Side-chain swaps in a minibinder against a Bacteroidia cytochrome c

Target, a Bacteroidia cytochrome c of the mono- and diheme group, possibly a single domain: MRINKIAILLLAVALSACGGKGNSGQQQSEPTKQTSGNAVTETKSASADMSNHPGKKVYDSVCLACHMADGSGVPGMHPPLIDTDWVTGDKERLIKITLEGLSGKIEVKGEVYNSLMPPHSHLSDKQIADVLTYIRKSFGNNASEVTKEEVQNVRNDS

Starting binder, 86 residues: QNLPPKEAAKKIEEEFRAALDEALKNGKSEEELLKIQQEYMGKLYKLYQKMKPGDPEEAKKLYIEYFKNLSKINLEYLEKFEAKNQ

Structure prediction before any mutation:
Amino acid sequence: MRINKIAILLLAVALSACGGKGNSGQQQSEPTKQTSGNAVTETKSASADMSNHPGKKVYDSVCLACHMADGSGVPGMHPPLIDTDWVTGDKERLIKITLEGLSGKIEVKGEVYNSLMPPHSHLSDKQIADVLTYIRKSFGNNASEVTKEEVQNVRNDS
Amino acid sequence: QNLPPKEAAKKIEEEFRAALDEALKNGKSEEELLKIQQEYMGKLYKLYQKMKPGDPEEAKKLYIEYFKNLSKINLEYLEKFEAKNQ
């Protein structure tokens, strides 16, 4: 755990030590940090607007019929895409499931599903990256994007 | 109605394309197009559910085949609709 070499980086500023003059007499009140009780993060989550994201078109065409427009799925039939590690967790697993499909018994948010999710390998790497990014950033999710290269890597490893 | 499963799936696909053609011809909104898409994808899944108890492997094969077909049709028609509205 010696990756915290950040404290050492400050020593490399020896060359800029020439700035010993109080050149900035400008006053600035630094309303620096506000501790709004972390409510800020919830606001970001609620303000994510994916309506123009290229993945929405793919979602509407390919995913919406089963997972619904709001990602809620259909209880007992099609699992939700909301706040589940199946969606927001391991990207390679999610990409693989999307490409190859998923069948058999799984558990999502405490509910058991034994439905068939068909393969989507007919979609391009870009289409899959776009739709998985849309899903991971929509419905109240707040997960990182999926890139075309990540999809390509998983497809080539199969 | 008890069409053989493969014929039922093919009918779903044919009716789906016809419904989308009619919607585009009649100037339906994108939302109406998406409702048609949702309706027919639902029909295909219900066919799969009906077949699964009797022949789960054939049900799976048929659903995957026609899901792929309907998925391609969805993408095709959404692009046509966007081009018309540009």

The site comprises a target helix bearing Lys57, Asp60, Ser61, Val62, Leu64 and Ala65, together with target loops at Met77–His78 and Asn114–Leu123. The binder meets it with helices 2 and 3. All structures and reported effects rest on computational prediction, not measurement. Each mutant is built from and compared with the reference, the best design so far, which is initially the starting binder.

1. Predicted binding by the K52L/K68T mutant resembles that of the reference. On binder helix 2, Lys52 only grazes target Asn114, and Leu52 has no lasting contact. On helix 3, Thr68 lies against target His122 as Lys68 does, suggesting that this contact does not require a long, charged side chain. Neither swap is kept.

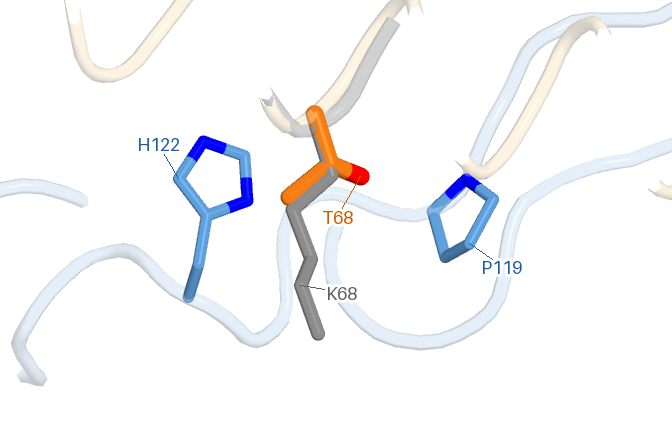
K68T near target Pro119 and His122, with the old binder laid onto the new pose, the old side chain gray, the new one orange and target residues blue. Dashes in these pictures mark polar contacts in a single prediction; a bond that most other predictions lack is treated as absent in the text.

2. Y45L/F67N is expected to weaken binding. In the reference, binder Tyr45 on helix 2 rests on target Met77 and His78, and binder Phe67 on helix 3 covers target Pro118 and His120. The mutant cannot be placed reliably, so its contacts are unknown. Losing flat rings that suit proline and histidine surfaces is a plausible cause. The reference stands.

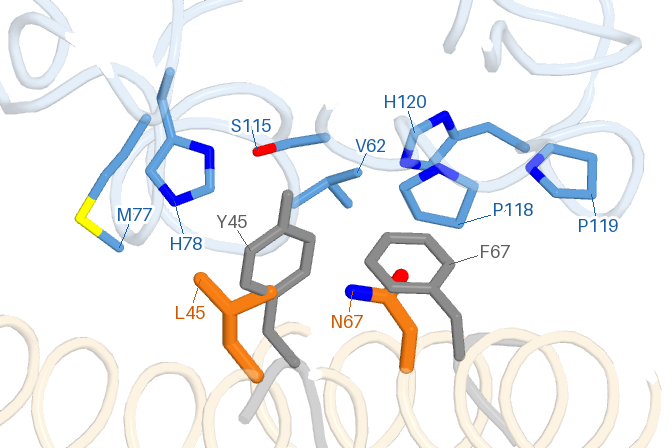
F67N and Y45L with target Val62, Met77, His78, Pro118 and His120.

3. For K60Y/F67L, the short answer is likely worse binding. Binder Lys60 on helix 3 hydrogen-bonds to target Ser103 and leans on target Leu116. Tyrosine is bulkier and less flexible there, while leucine at binder position 67 stays hydrophobic but lacks the ring. Either change could matter, as the mutant's pose is uncertain. Both are dropped.

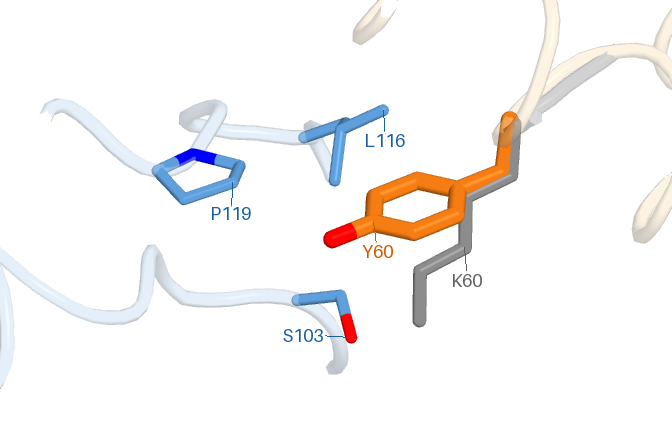
K60Y laid onto the reference pose, near target Ser103, Leu116 and Pro119.

4. The swaps here are I64E and S71T, and predicted binding improves. Both lie on binder helix 3. Glu64 retains the contact of Ile64 with target Pro118 and Pro119, presumably through its methylene groups. Binder Ser71 touches target His122, whereas Thr71 meets target Ser61 and Val62, where its added methyl may suit the valine. Binder Leu78 also gains contact with target Ser61. The pair shares the credit, and this mutant becomes the reference.

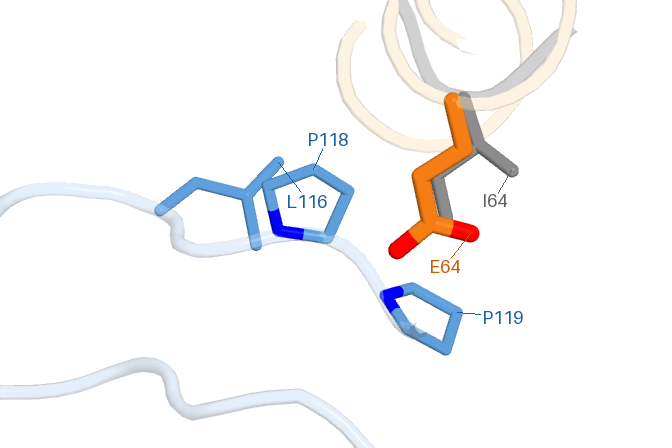
I64E near target Leu116, Pro118 and Pro119, with the old binder laid onto the new pose.

5. For M41W/Y45Q, the computed result is a large loss of binding relative to the reference. Binder Met41 on helix 2 sits against target Ala65, where a rigid indole may not fit. Glutamine at binder position 45 removes the ring that covers target Met77 and His78. No dependable pose is available to test either explanation, and the mutant is set aside.

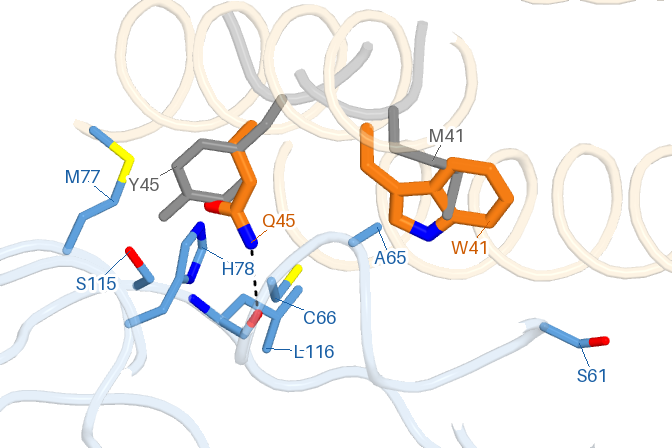
Y45Q and M41W with target Ala65, Cys66, Met77 and His78.

6. With Y45F/K60R, binding is predicted to weaken. Binder Phe45 keeps target Met77 and His78 and also reaches target Ser115. Binder Arg60 stays on target Leu116 and forms a hydrogen bond to target Ser103 that its lysine lacks in the current reference. These contacts do not explain the loss. Neither swap is retained.

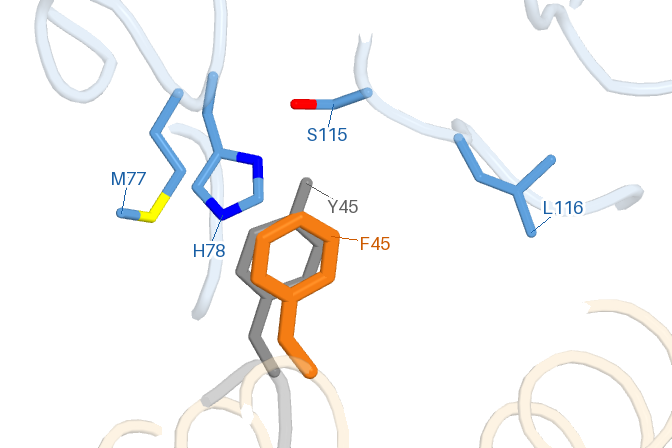
Y45F with target Met77, His78, Ser115 and Leu116.

7. Modelled binding by the Q37H/T71Y mutant falls far behind that of the reference. Binder Gln37 on helix 2 only brushes target Asp60 and Ala65, but binder Thr71 is seated on target Ser61 and Val62. A tyrosine could crowd that spot, although the mutant's placement is unresolved and His37 of the binder may contribute. The reference is unchanged.

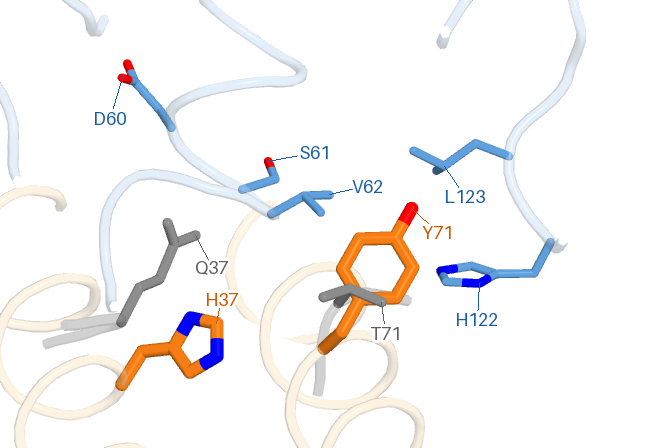
T71Y and Q37H with target Asp60, Ser61, Val62, His122 and Leu123.

8. Q38H/Y48L is expected to weaken binding greatly. On binder helix 2, Gln38 lies against target Leu64 and Ala65, and Tyr48 against target Leu116. Histidine may adapt less readily than glutamine, and leucine may lack the reach of tyrosine. No trustworthy pose emerges, and both swaps are discarded.

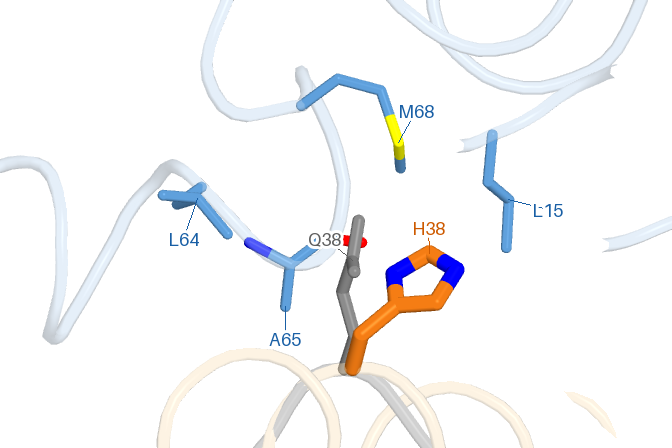
Q38H laid onto the reference pose, near target Leu15, Leu64, Ala65 and Met68.

9. In brief, K68L/L78V likely binds much worse. On binder helix 3, Leu68 keeps the lysine's contact with target His122, while Val78 touches target Lys57 in place of Ser61. Binder Gln37 gains target Ser61, but binder Phe67 loses target Val62. Since position 68 accepts threonine in mutant 1, the shorter, less helix-favoring valine is a reasonable suspect, though it is not tested alone. The reference stands.

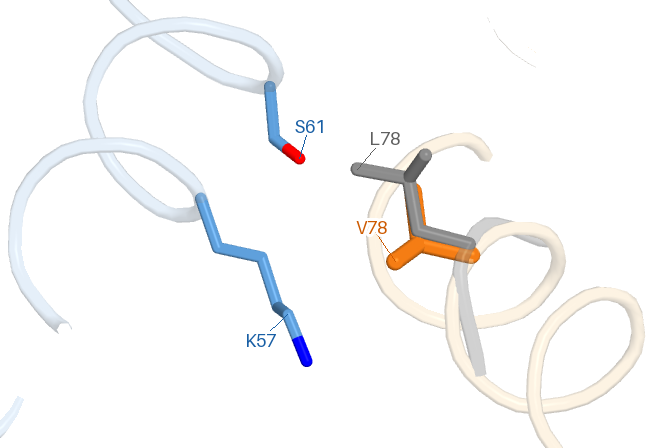
L78V near target Lys57 and Ser61, with the old binder laid onto the new pose.

10. The swaps here are L34N and Q49S, and predicted binding worsens sharply. On binder helix 2, Leu34 rests against target Asp60, while Gln49 hardly reaches target Met77. Asparagine offers less nonpolar surface than leucine and favors helices less, which may account for the loss, but the mutant has no reliable pose. It is not carried forward.

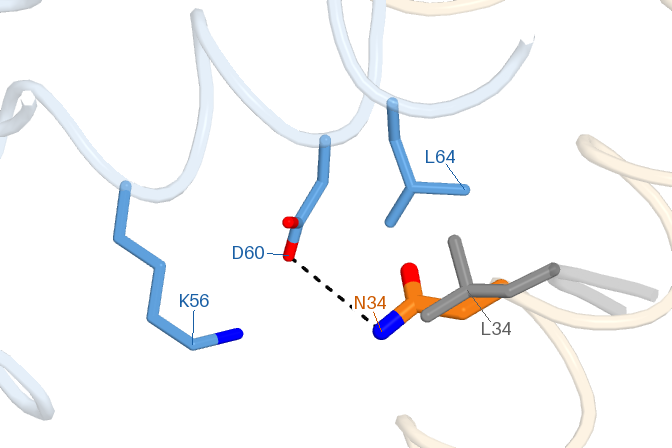
L34N with target Lys56, Asp60 and Leu64.

11. For F16L/E79D, the computed result is a gain in binding over the reference. Neither binder position, 16 on helix 1 or 79 on helix 3, holds a consistent target contact before or after. Elsewhere, binder Leu75 gains target Val62, binder Gln38 and Met41 lose target Ala65, and binder Glu30 no longer sits near the like-charged target Asp60. A small readjustment that eases this repulsion is possible, but the contacts give no direct explanation. This mutant becomes the reference.

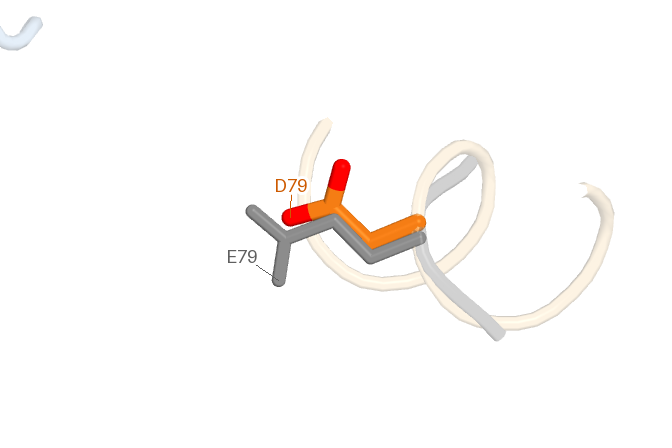
E79D, with the old binder laid onto the new pose and no target residue close enough to draw.

12. With E30H/Q38T, binding is predicted to strengthen. On binder helix 2, Glu30 forms a salt bridge with target Lys57 in the reference, whereas His30 only skims target Lys56 and Asp60. Binder Gln38 contacts target Leu64, and the shorter Thr38 instead meets target Ala65. Binder Met41 regains target Ala65, and binder Asn74 and Leu75 settle against target Ser61. A closer fit along the target helix may outweigh the lost salt bridge. Both swaps are kept.

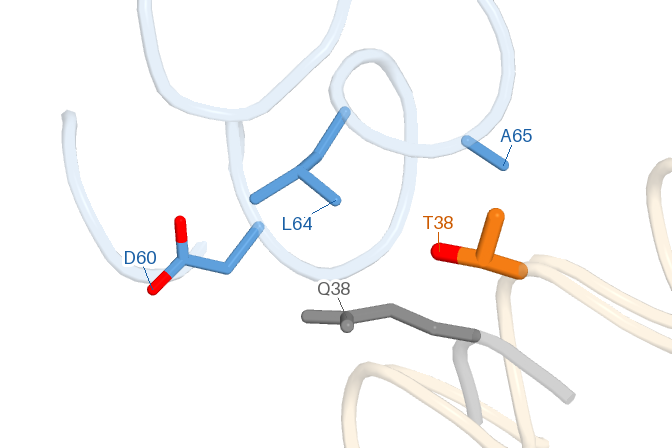
Q38T with target Asp60, Leu64 and Ala65.

13. Predicted binding by the Q37I/K72Q mutant surpasses that of the reference. Binder Ile37, like the glutamine before it, makes only glancing contact with target Asp60 and Ser61. On binder helix 3, Gln72 preserves the lysine's contact with target His122 without the positive charge. Binder Asp79 now reaches target Lys57, a favorable charge pairing that may help, since contacts at the swapped positions do not explain the gain. This mutant becomes the reference.

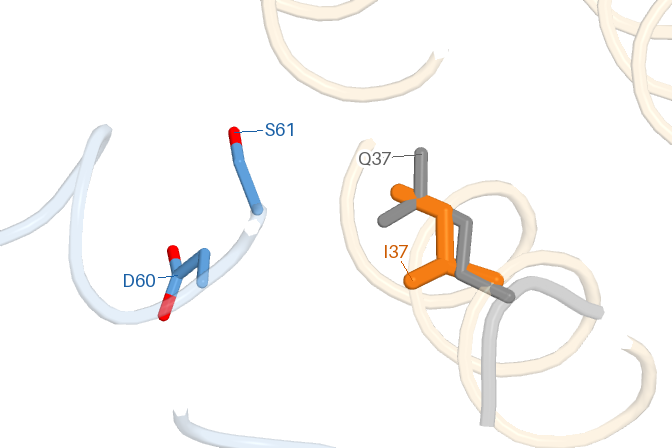
Q37I with target Asp60 and Ser61.

14. Y45L/F67Q is expected to weaken binding severely. Binder Leu45 scarcely reaches target Met77 and His78, which the tyrosine covers. Binder Phe67 spans target Val62, Pro118, His120 and His122, and of these the glutamine retains only Pro118. As with mutant 2, the loss of broad aromatic surfaces is the likely cause. The reference is retained.

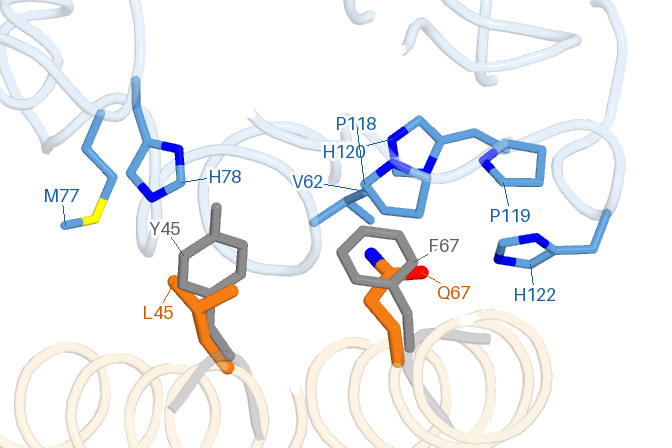
F67Q and Y45L with target Val62, Met77, His78, Pro118, His120 and His122.

15. For F67M/T71I, the short answer is likely far worse binding. Binder Met67 touches only target Pro118. Binder Ile71 stays on target Val62 but lacks the hydroxyl with which the reference threonine can hydrogen-bond to target His122. The pose shifts, separating binder Gln72 from target His122 and binder Asp79 from target Lys57. Hydrophobicity alone appears insufficient for this pair of positions, and neither swap is kept.

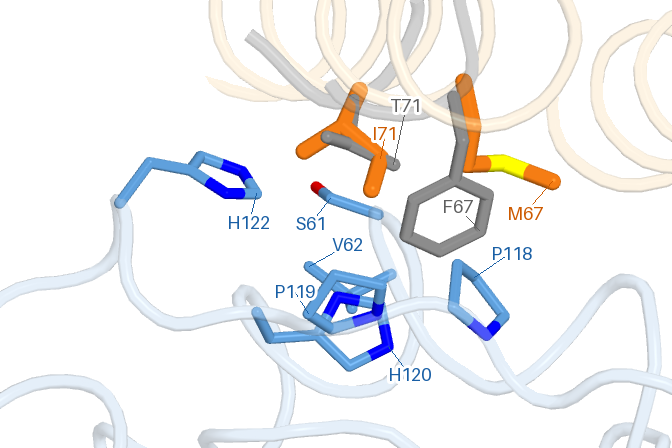
F67M and T71I with target Ser61, Val62, Pro118, His120 and His122.

16. The swaps here are Y45W and Y48F, and predicted binding drops steeply. Binder Trp45 keeps target His78 but loses target Met77, and binder Phe48 does not hold the tyrosine's contact with target Leu116. The binder moves, with its Glu64 leaving target Pro118 and its Phe67 leaving target Val62 and His122. Both new residues are aromatic, so ring shape or the tyrosine hydroxyls may matter. The reference stands.

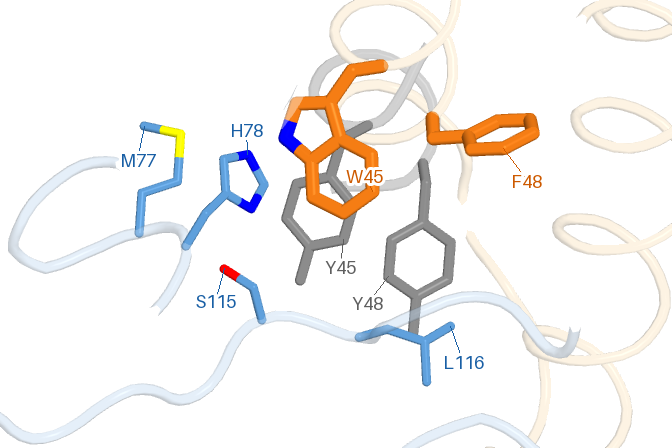
Y45W and Y48F with target Met77, His78, Ser115 and Leu116.

The best design in the series is mutant 13, which carries F16L, E30H, Q37I, Q38T, I64E, S71T, K72Q and E79D. It is predicted to bind far better than the starting binder, and its interface is modelled with confidence.

Final sequence: QNLPPKEAAKKIEEELRAALDEALKNGKSHEELLKIITEYMGKLYKLYQKMKPGDPEEAKKLYEEYFKNLTQINLEYLDKFEAKNQ

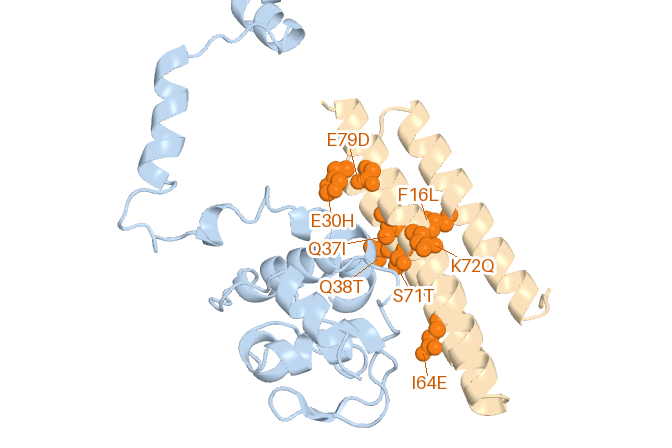
The whole final complex, with the target pale blue, the binder pale orange and side chains that differ from the start as orange spheres.

Against this target, the predictions favor aromatic side chains facing the loops: binder Tyr45 on target Met77 and His78, binder Tyr48 and Tyr63 on target Leu116, and binder Phe67 across target Val62, Pro118, His120 and His122. At binder position 71 they favor threonine, which is small and can both touch target Val62 and hydrogen-bond to target His122. Polar residues serve nearby, with binder Lys60 on target Leu116, binder Glu64 on the target prolines, and binder Lys68 and Gln72 on target His122.

Along the target helix, the favored binder presents nonpolar Leu34, Met41, Leu75 and Leu78. Its His30 hydrogen-bonds to target Asp60, its Asn74 to the backbone of target Ser61, and its acidic Asp79 and Glu82 form salt bridges with target Lys57.

The predictions disfavor replacing binder Tyr45, Tyr48, Lys60 or Phe67, even with related residues. They also disfavor added bulk at binder positions 41 and 71 and shorter side chains at 34 and 78. Because every mutant carries two swaps, each preference at a single position remains an inference.